# Mutating a nanobody against a bacterial DUF2185 protein

The surface covered by this nanobody, on a bacterial DUF2185 domain-containing protein, was a stretch of strands bordered by acidic loops. Aromatic and aliphatic side chains lay among its many carboxylates.

Target sequence: MNVDPNRKAYVCIHVFDNTRPINLVSRPDGDWCFLCGEEHDDDASQYRVVGIGHLFDRDNSLLELKDLQPDWEAERAAPRGAWLRTRCEFDD

Starting nanobody: QLQLVESGGGLVQAGGSMRLSCAASGTSKIYYVGWHRQAPGKQRELVAKIVLVFPDYDDSVKGRFTISRDNTKNTVYLQMNSLKVEDTAVYYCAAYTIRQVGKAYWGQGTQVTVSS

Predicted structure:
């Protein structure tokens, strides 16, 4: 349940600028990505790094995701909607 | 849906350099790609990764290895410099795709052998 508030989190520019809600949270290899859920170019200008504590402080709907496990992700259709959690599994 | 094919491995003398490639096909968007390696008798370990656009490295390879992506070719590279005998392993690339929730993909691996 405890996440170091200084841990890195990766965000899309729309989450960084708070111009779109967070609808996709993913933990590839234990990292934290907070994304709006829309497509972005693979350009460095489209993403930022923040301290994860800023995101939890900003959006209380994320607090239930503090226990999201490595290699899991959570997606919702809209702000305040329920999170659907899924586990990433490797194909052989 | 997604296939990953590693290439570029082989035999190299210690102190030498080698570049691995991981070509991806069948997907529109990859938001995580990583290189892992497995030496004989050891567990597979992360070497380097790109999360979104941000590279990160295991401490054992920092300053020697560089991961990069060419989005026009949908290919990821691992440039390995100052190679050591302990870098000998099978190297695998792995990827997550956006919106294919619950799936990650591995390539078949490419052998890197560093001789003293």
């Amino acid at each position: 349940m405890n996440v170091d508030p200084n841990r890195k989190a990766y965000v899309c520019i729309h989450v960084f600028d708070n111009t779109r809600p967070i609808n996709l949270v993913s933990r590839p290899d234990g990292d934290w990505c907070f994304l709006c859920g829309e497509e972005h170019d693979d350009d460095a200008s489209q993403y930022r790094v923040v301290g994860i504590g800023h995101l939890f402080d900003r959006d209380n709907s994320l607090l239930e995701l503090k226990d999201l496990q490595p290699d899991w992700e959570a997606e919702r259709a809209a702000p305040r909607g329920a999170w659907l959690r899924t586990r990433c599994e490797f194909d052989d | 849906q997604l296939q990953l094919v590693e290439s570029g491995g082989g035999l190299v003398q210690a102190g030498g350099s080698m570049r691995l490639s991981c070509a991806a096909s069948g997907t529109s968007k990859i938001y995580y790609v990583g290189w892992h390696r497995q030496a004989p008798g050891k567990q597979r370990e992360l070497v380097a990764k790109i999360v979104l656009v941000f590279p990160d490295y295991d401490d054992s390879v920092k300053g020697r290895f560089t991961i990069s992506r060419d989005n026009t070719k949908n290919t990821v590279y691992l440039q390995m410099n100052s190679l050591k005998v302990e870098d000998t392993a099978v190297y695998y690339c792995a990827a997550y795709t956006i919106r294919q929730v619950g799936k990650a993909y591995w390539g078949q691996g490419t052998q890197v052998t560093v001789s003293s």

The structures and binding effects described here were predicted by a model, and experiments might show something different. Residues are numbered sequentially along each chain, without an antibody numbering scheme.

At the start, the nanobody's CDR2 loop lay against target Tyr10 and Tyr47, CDR1 reached target Pro28 and Asp42, and CDR3 ran alongside the target's C-terminal segment. Each variant was built from the best design so far, called the reference, and compared with it.

## Lys49→Arg

Lys49→Arg in CDR2 improved predicted binding. Lysine had formed salt bridges with target Asp29 and Asp31. Arginine kept only the bridge to Asp31, while binder Tyr32 and His36 gained hydrogen bonds to Asp29. This rearrangement around the acidic loop may have outweighed losses elsewhere, including some packing by binder Leu52. The variant became the reference.

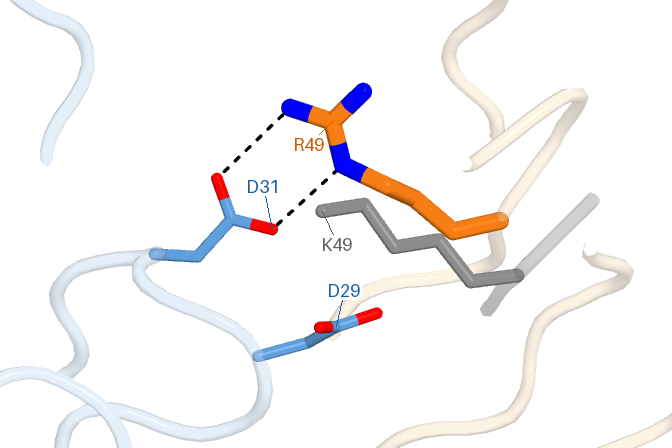
Lys49→Arg beside target Asp29 and Asp31, with the old side chain gray, the new one orange and target residues blue. The close-ups each come from a single predicted structure, whose polar contacts are dashed; the description keeps to bonds found in a majority of the models.

## Phe54→Met

With Phe54→Met in CDR2, the modelled interaction got much weaker. Methionine touched the same target residues as phenylalanine: Tyr10, Tyr47, Arg48 and Val49. A flexible chain probably filled this partly aromatic patch less well than a flat ring, and the reference kept Phe54.

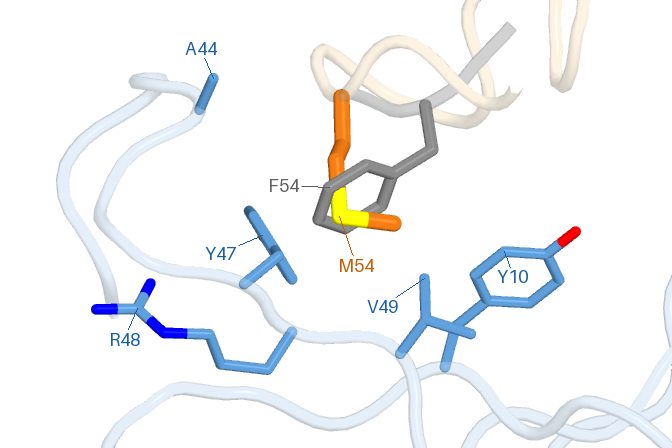
Phe54→Met among target Tyr10, Ala44, Tyr47, Arg48 and Val49.

## Tyr31→Asn, Ile98→Leu and Arg99→Gly

Together, Tyr31→Asn in CDR1 and Ile98→Leu and Arg99→Gly in CDR3 strengthened the modelled interaction. Position 31 had no steady contact in either the reference or the variant. Ile98 had rested on target Leu24, whereas leucine lay against Ser26, Pro28 and Cys33. Arg99's hydrogen bond to the backbone of target Gly37 gave way to one between the glycine backbone and target Glu73.

CDR3 may have settled more closely onto the strands, though no single mutation could be credited. All three were carried forward.

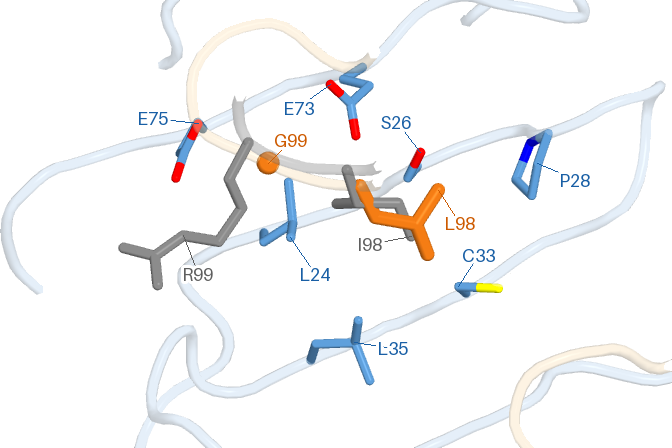
Ile98→Leu and Arg99→Gly near target Leu24, Ser26, Pro28, Cys33 and Glu73.

## Phe54→Met in the updated reference

Repeated on this background, Phe54→Met reduced predicted binding. The side chain again met target Tyr10, Tyr47, Arg48 and Val49, so the contacts alone did not explain the loss. The repeat suggested a preference for phenylalanine's shape.

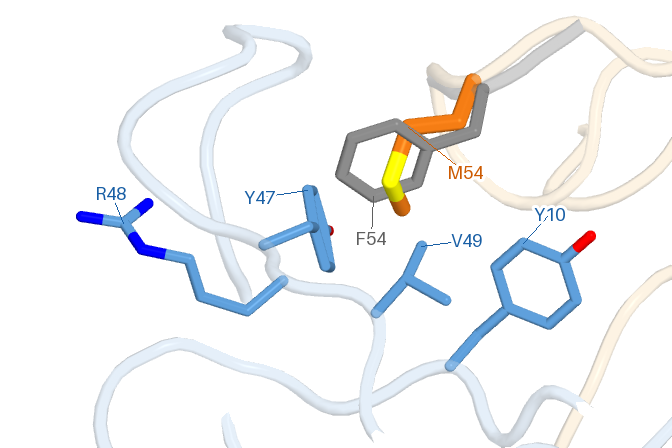
Phe54→Met against target Tyr10, Tyr47, Arg48 and Val49.

## Gln100→Lys

Predicted binding was essentially unchanged by Gln100→Lys in CDR3. Both residues hydrogen-bonded to target Glu75 through their backbone, which may explain why the side chain mattered little. Lysine's charge found no salt bridge, and glutamine stayed.

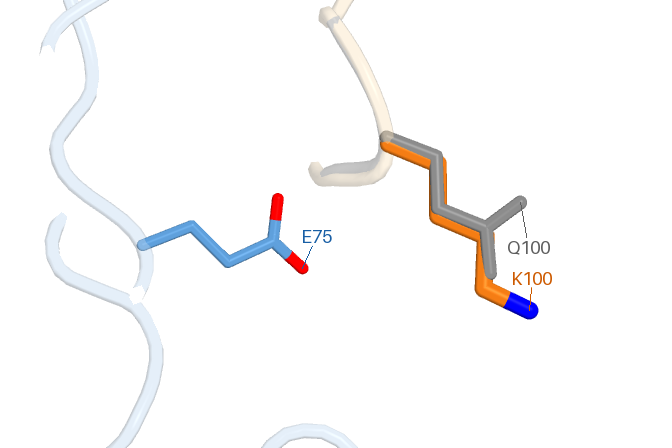
Gln100→Lys next to target Glu75.

## Val51→Leu, Gly102→Ala and Tyr105→Pro

Combining Val51→Leu in CDR2 with Gly102→Ala and Tyr105→Pro in CDR3 left the modelled interaction about as strong as before. Leucine kept target Tyr10 and exchanged Asp31 for Pro28 and Cys33. Alanine lost glycine's backbone hydrogen bonds to target Glu73 and Glu89, and proline only grazed target Asp91, where tyrosine had packed. Gains and losses may have cancelled, and none of the mutations was kept.

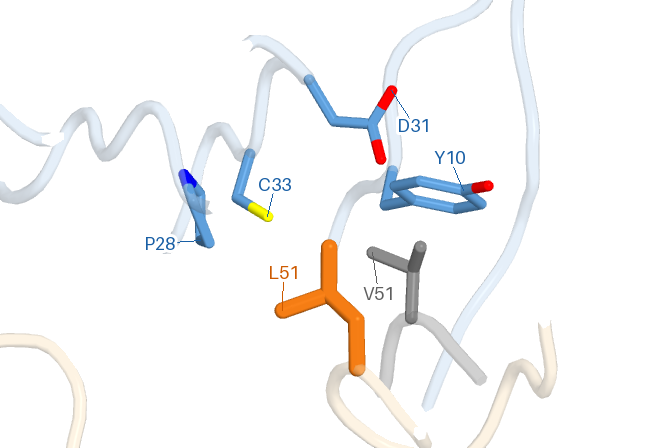
Val51→Leu among target Tyr10, Pro28, Asp31 and Cys33.

## Tyr32→Phe, Ala104→Lys and Tyr105→Arg

Tyr32→Phe in CDR1, with Ala104→Lys and Tyr105→Arg in CDR3, sharply reduced predicted binding. Lys104 formed salt bridges with target Asp29 and Asp71, and Arg105 with target Asp91. However, removing the Tyr32 hydroxyl cost its hydrogen bond to target Asp29, binder His36 also let go of that aspartate, and position 104 lost its backbone bond to Asp91. The new charge pairs apparently could not replace the established network.

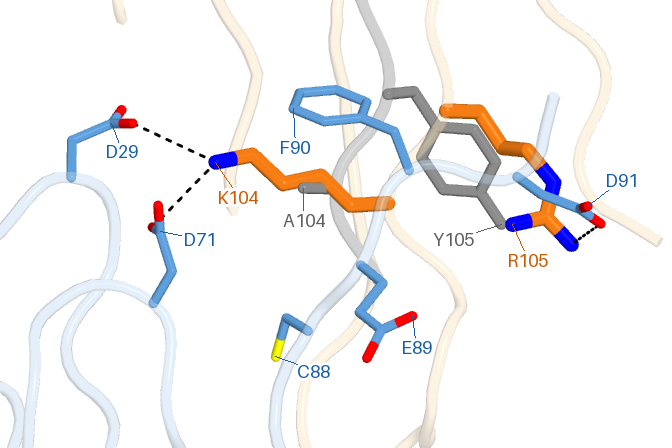
Ala104→Lys and Tyr105→Arg near target Asp29, Asp71, Glu89, Phe90 and Asp91.

## Leu98→Ile

The reversal Leu98→Ile made little difference to predicted binding. Isoleucine kept target Ser26 and Pro28 and traded Cys33 for Leu24. Either isomer seemed to suit this spot, suggesting that the earlier gain owed more to position 31, position 99 or both. Leucine remained.

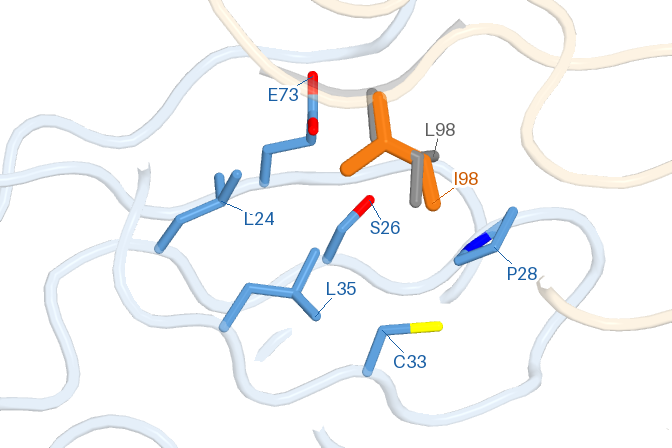
Leu98→Ile over target Leu24, Ser26, Pro28 and Cys33.

## Val51→His, Phe54→Tyr and Leu98→Ala

The modelled interaction got far weaker with Val51→His, Phe54→Tyr and Leu98→Ala. In the reference, Val51 and Phe54 touched target Tyr10, and Leu98 covered target Pro28 and Cys33. The variant could not be placed reliably, so its contacts were unknown. Adding polar groups while shrinking a hydrophobic side chain plausibly undermined the packing.

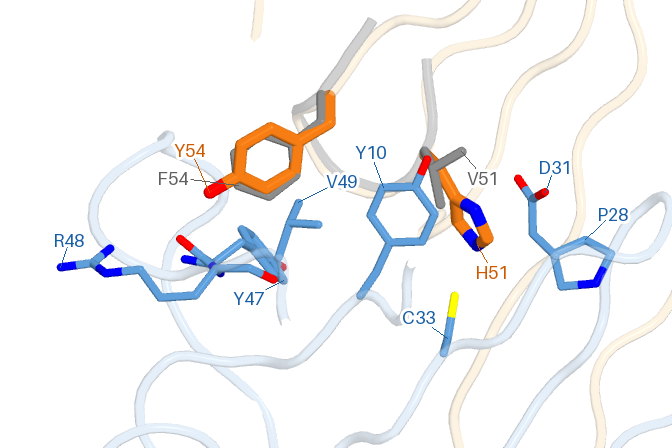
Phe54→Tyr and Val51→His with target Tyr10, Asp31, Tyr47 and Val49.

## Phe54→Trp

Phe54→Trp greatly reduced predicted binding. Tryptophan still reached target Tyr10, Tyr47, Arg48 and Val49, but binder Tyr32 and His36 lost their hydrogen bonds to target Asp29. The larger ring may have shifted the nanobody. Taken with methionine, this suggested that size and shape mattered as well as hydrophobicity.

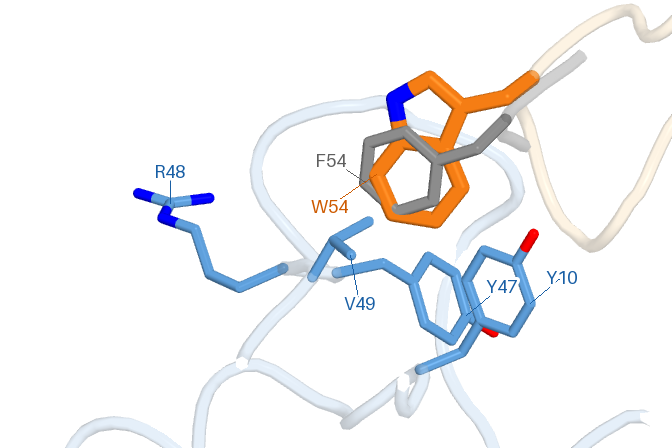
Phe54→Trp against target Tyr10, Tyr47, Arg48 and Val49.

## Leu52→Met, Asp56→Trp and Gly102→Tyr

Leu52→Met and Asp56→Trp in CDR2, joined by Gly102→Tyr, weakened the modelled interaction. Methionine kept target Tyr47 but left Tyr10 for Cys33 and Leu35. Tryptophan gave up Asp56's salt bridge to target Lys8 and found no lasting partner. Tyr102 packed broadly around target Trp72 and Cys88 but lost the backbone bond to Glu73, while binder Lys29 released target His40 and Asp42. The added packing seemingly did not repay these polar losses.

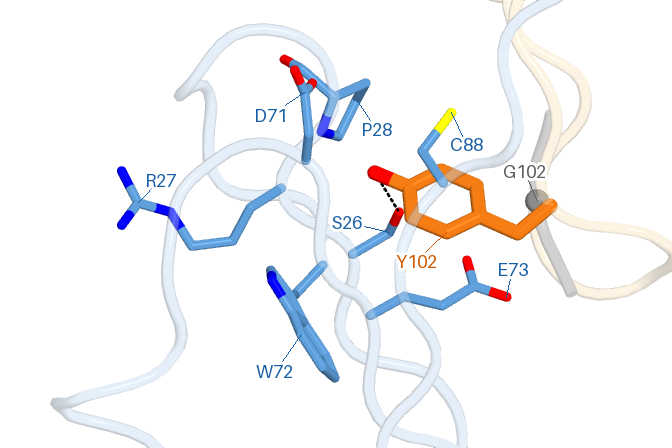
Gly102→Tyr near target Asp71, Trp72, Glu73 and Cys88.

## Tyr96→Arg

After Tyr96→Arg in CDR3, predicted binding held roughly level. Tyrosine had packed against target Pro28, Asp29, Asp71 and Cys88, hydrogen-bonding to Asp71 and the Asp29 backbone. Arginine stayed on Pro28 and formed salt bridges with both aspartates, apparently an even trade. The reference retained tyrosine.

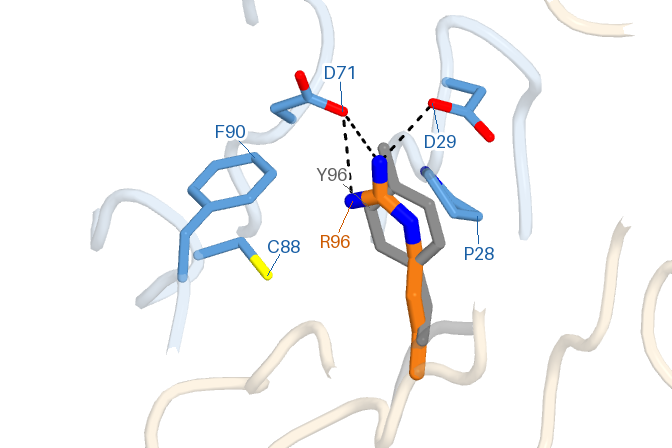
Tyr96→Arg among target Pro28, Asp29, Asp71, Cys88 and Phe90.

## Lys29→Ser, Tyr96→Arg and Val101→Ile

A variant carrying Lys29→Ser, Tyr96→Arg and Val101→Ile showed no clear change in predicted binding and was not adopted. In CDR1, serine lost lysine's links to target His40 and Asp42. In CDR3, arginine again bridged target Asp29 and Asp71, while isoleucine kept valine's contacts with target Thr86 and Glu89 and added a backbone bond to Glu73. Either Lys29 contributed little or its loss was offset.

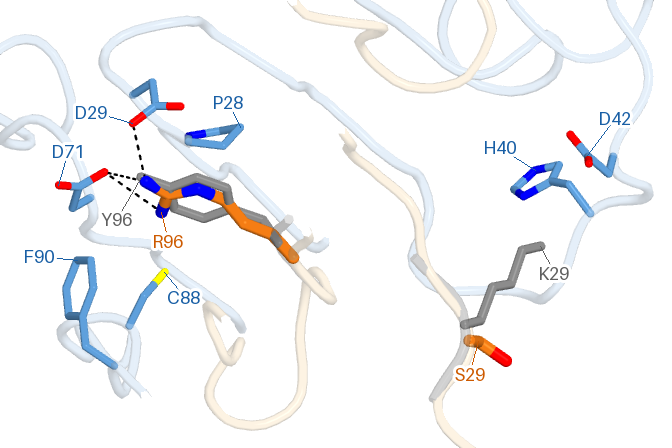
Tyr96→Arg and Lys29→Ser with target Asp29, His40, Asp42 and Asp71.

## Tyr96→Asp

Tyr96→Asp made the modelled interaction much weaker. The short side chain only brushed target Pro28 and Cys88 and lost tyrosine's hydrogen bonds. Binder Gly102 also lost its backbone pairing with target Glu89. Repulsion from target Asp29 and Asp71 was a likely contributor, consistent with the tolerance for arginine.

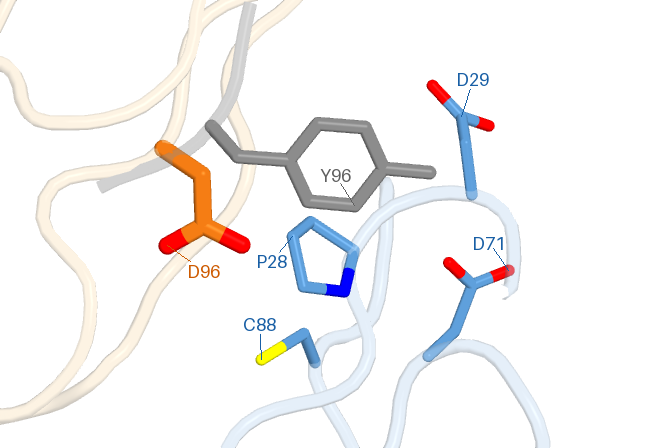
Tyr96→Asp with target Pro28, Asp29, Asp71 and Cys88.

## Leu52→Pro, Phe54→Met and Gly99→Ala

Predicted binding fell steeply with Leu52→Pro, Phe54→Met and Gly99→Ala. Leu52 and Phe54 had covered target Tyr10 and Tyr47, and Gly99 had bonded to target Glu73, but no dependable arrangement emerged for the variant. Met54 had already been unfavorable alone, and proline may also have distorted CDR2.

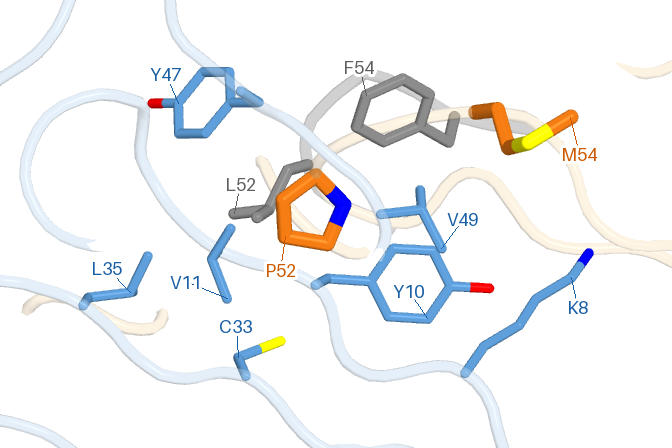
Leu52→Pro and Phe54→Met, laid onto the reference's pose, near target Tyr10, Leu35, Tyr47 and Val49.

## Tyr96→Ile

Tyr96→Ile reduced predicted binding. Of tyrosine's target partners, isoleucine retained only Pro28. It could neither hydrogen-bond nor pair charges with target Asp29 and Asp71, but would not repel them either, which may explain why it cost less than aspartate.

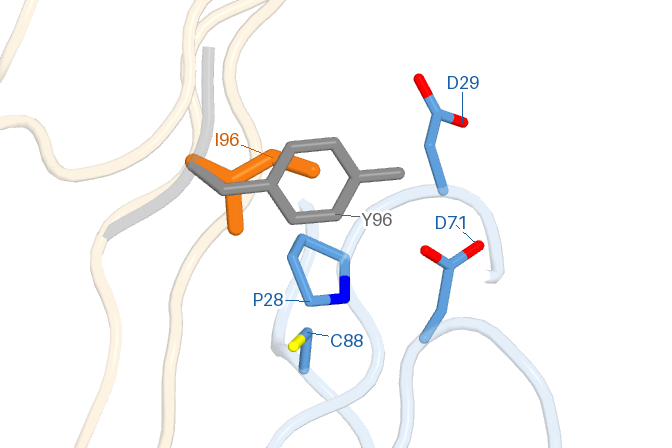
Tyr96→Ile beside target Pro28, Asp29, Asp71 and Cys88.

## Leu52→Arg

With Leu52→Arg, the modelled interaction became far weaker. Leucine had nestled against target Tyr10 and Tyr47, whereas the variant's position on the target was too uncertain to assign contacts. A long, charged side chain was probably hard to accommodate in this largely nonpolar patch.

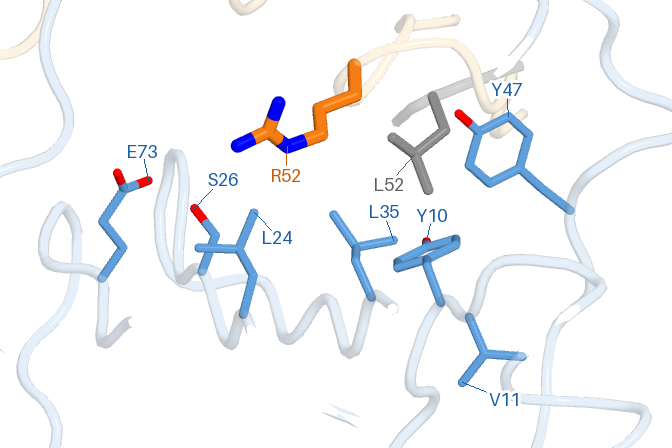
Leu52→Arg with target Tyr10, Val11, Leu24, Leu35 and Tyr47.

## Leu98→Trp

Leu98→Trp lowered predicted binding. Tryptophan kept leucine's contacts with target Ser26, Pro28 and Cys33 and added Leu24 and Leu35, so the contacts did not account for the result. The bulky ring may have crowded a space suited to leucine or isoleucine.

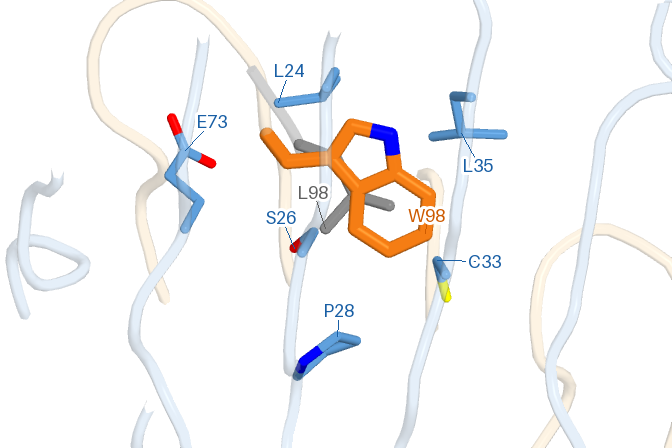
Leu98→Trp over target Leu24, Ser26, Pro28, Cys33 and Leu35.

## Gly99→Leu, Gln100→Gly and Tyr105→Glu

Gly99→Leu, Gln100→Gly and Tyr105→Glu together weakened the modelled interaction greatly. Leu99 kept the backbone bond to target Glu73 and reached target Leu24, while position 100 switched from target Glu75 to Glu73. Neighboring Leu98 lost its packing on the target. Glu105 touched target Phe90 but put a negative charge near Asp91, where tyrosine had rested. Loop displacement and repulsion could both have contributed.

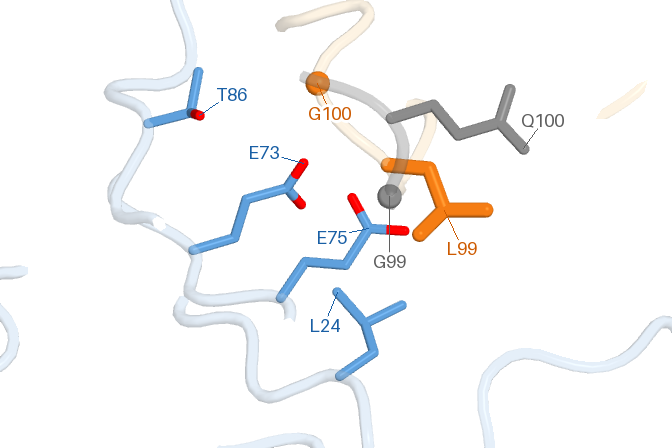
Gly99→Leu and Gln100→Gly near target Leu24, Glu73, Glu75 and Thr86.

## What this target wants from a binder

The best design overall carried Tyr31→Asn, Lys49→Arg, Ile98→Leu and Arg99→Gly. Its predicted binding was greatly improved over the start, and its interface was modelled with confidence.

Final nanobody: QLQLVESGGGLVQAGGSMRLSCAASGTSKINYVGWHRQAPGKQRELVARIVLVFPDYDDSVKGRFTISRDNTKNTVYLQMNSLKVEDTAVYYCAAYTLGQVGKAYWGQGTQVTVSS

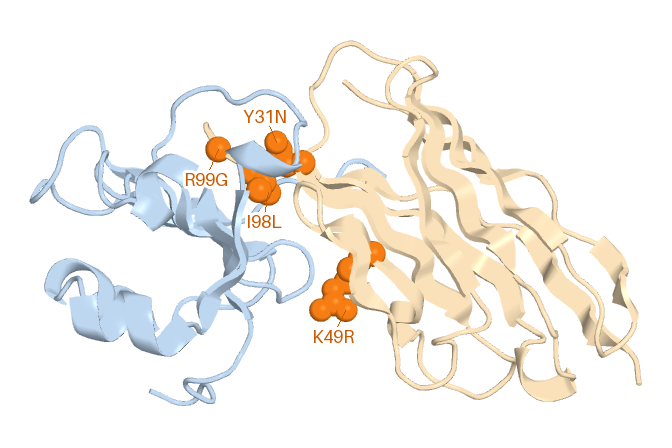
The final complex, with the target pale blue, the binder pale orange and side chains that differ from the start as orange spheres.

The predictions favored closely fitted hydrophobic residues in CDR2, with Leu52 and Phe54 on target Tyr10 and Tyr47. In CDR3, they favored leucine or isoleucine at 98, and at 96 a tyrosine or arginine able to engage target Asp29 and Asp71. Binder Tyr32, His36 and Arg49 supplied hydrogen bonds and positive charge to the target's Asp29–Asp31 loop. The CDR3 backbone, including Gly99, Gly102 and Ala104, bonded to target Glu73, Glu89 and Asp91.

The changes to avoid, by these predictions, were methionine or tryptophan at binder position 54, arginine at 52, aspartate or isoleucine at 96, and tryptophan at 98. Extra salt bridges or broader packing did not ensure a stronger modelled interaction, particularly when the hydrogen bonds around target Asp29 were lost.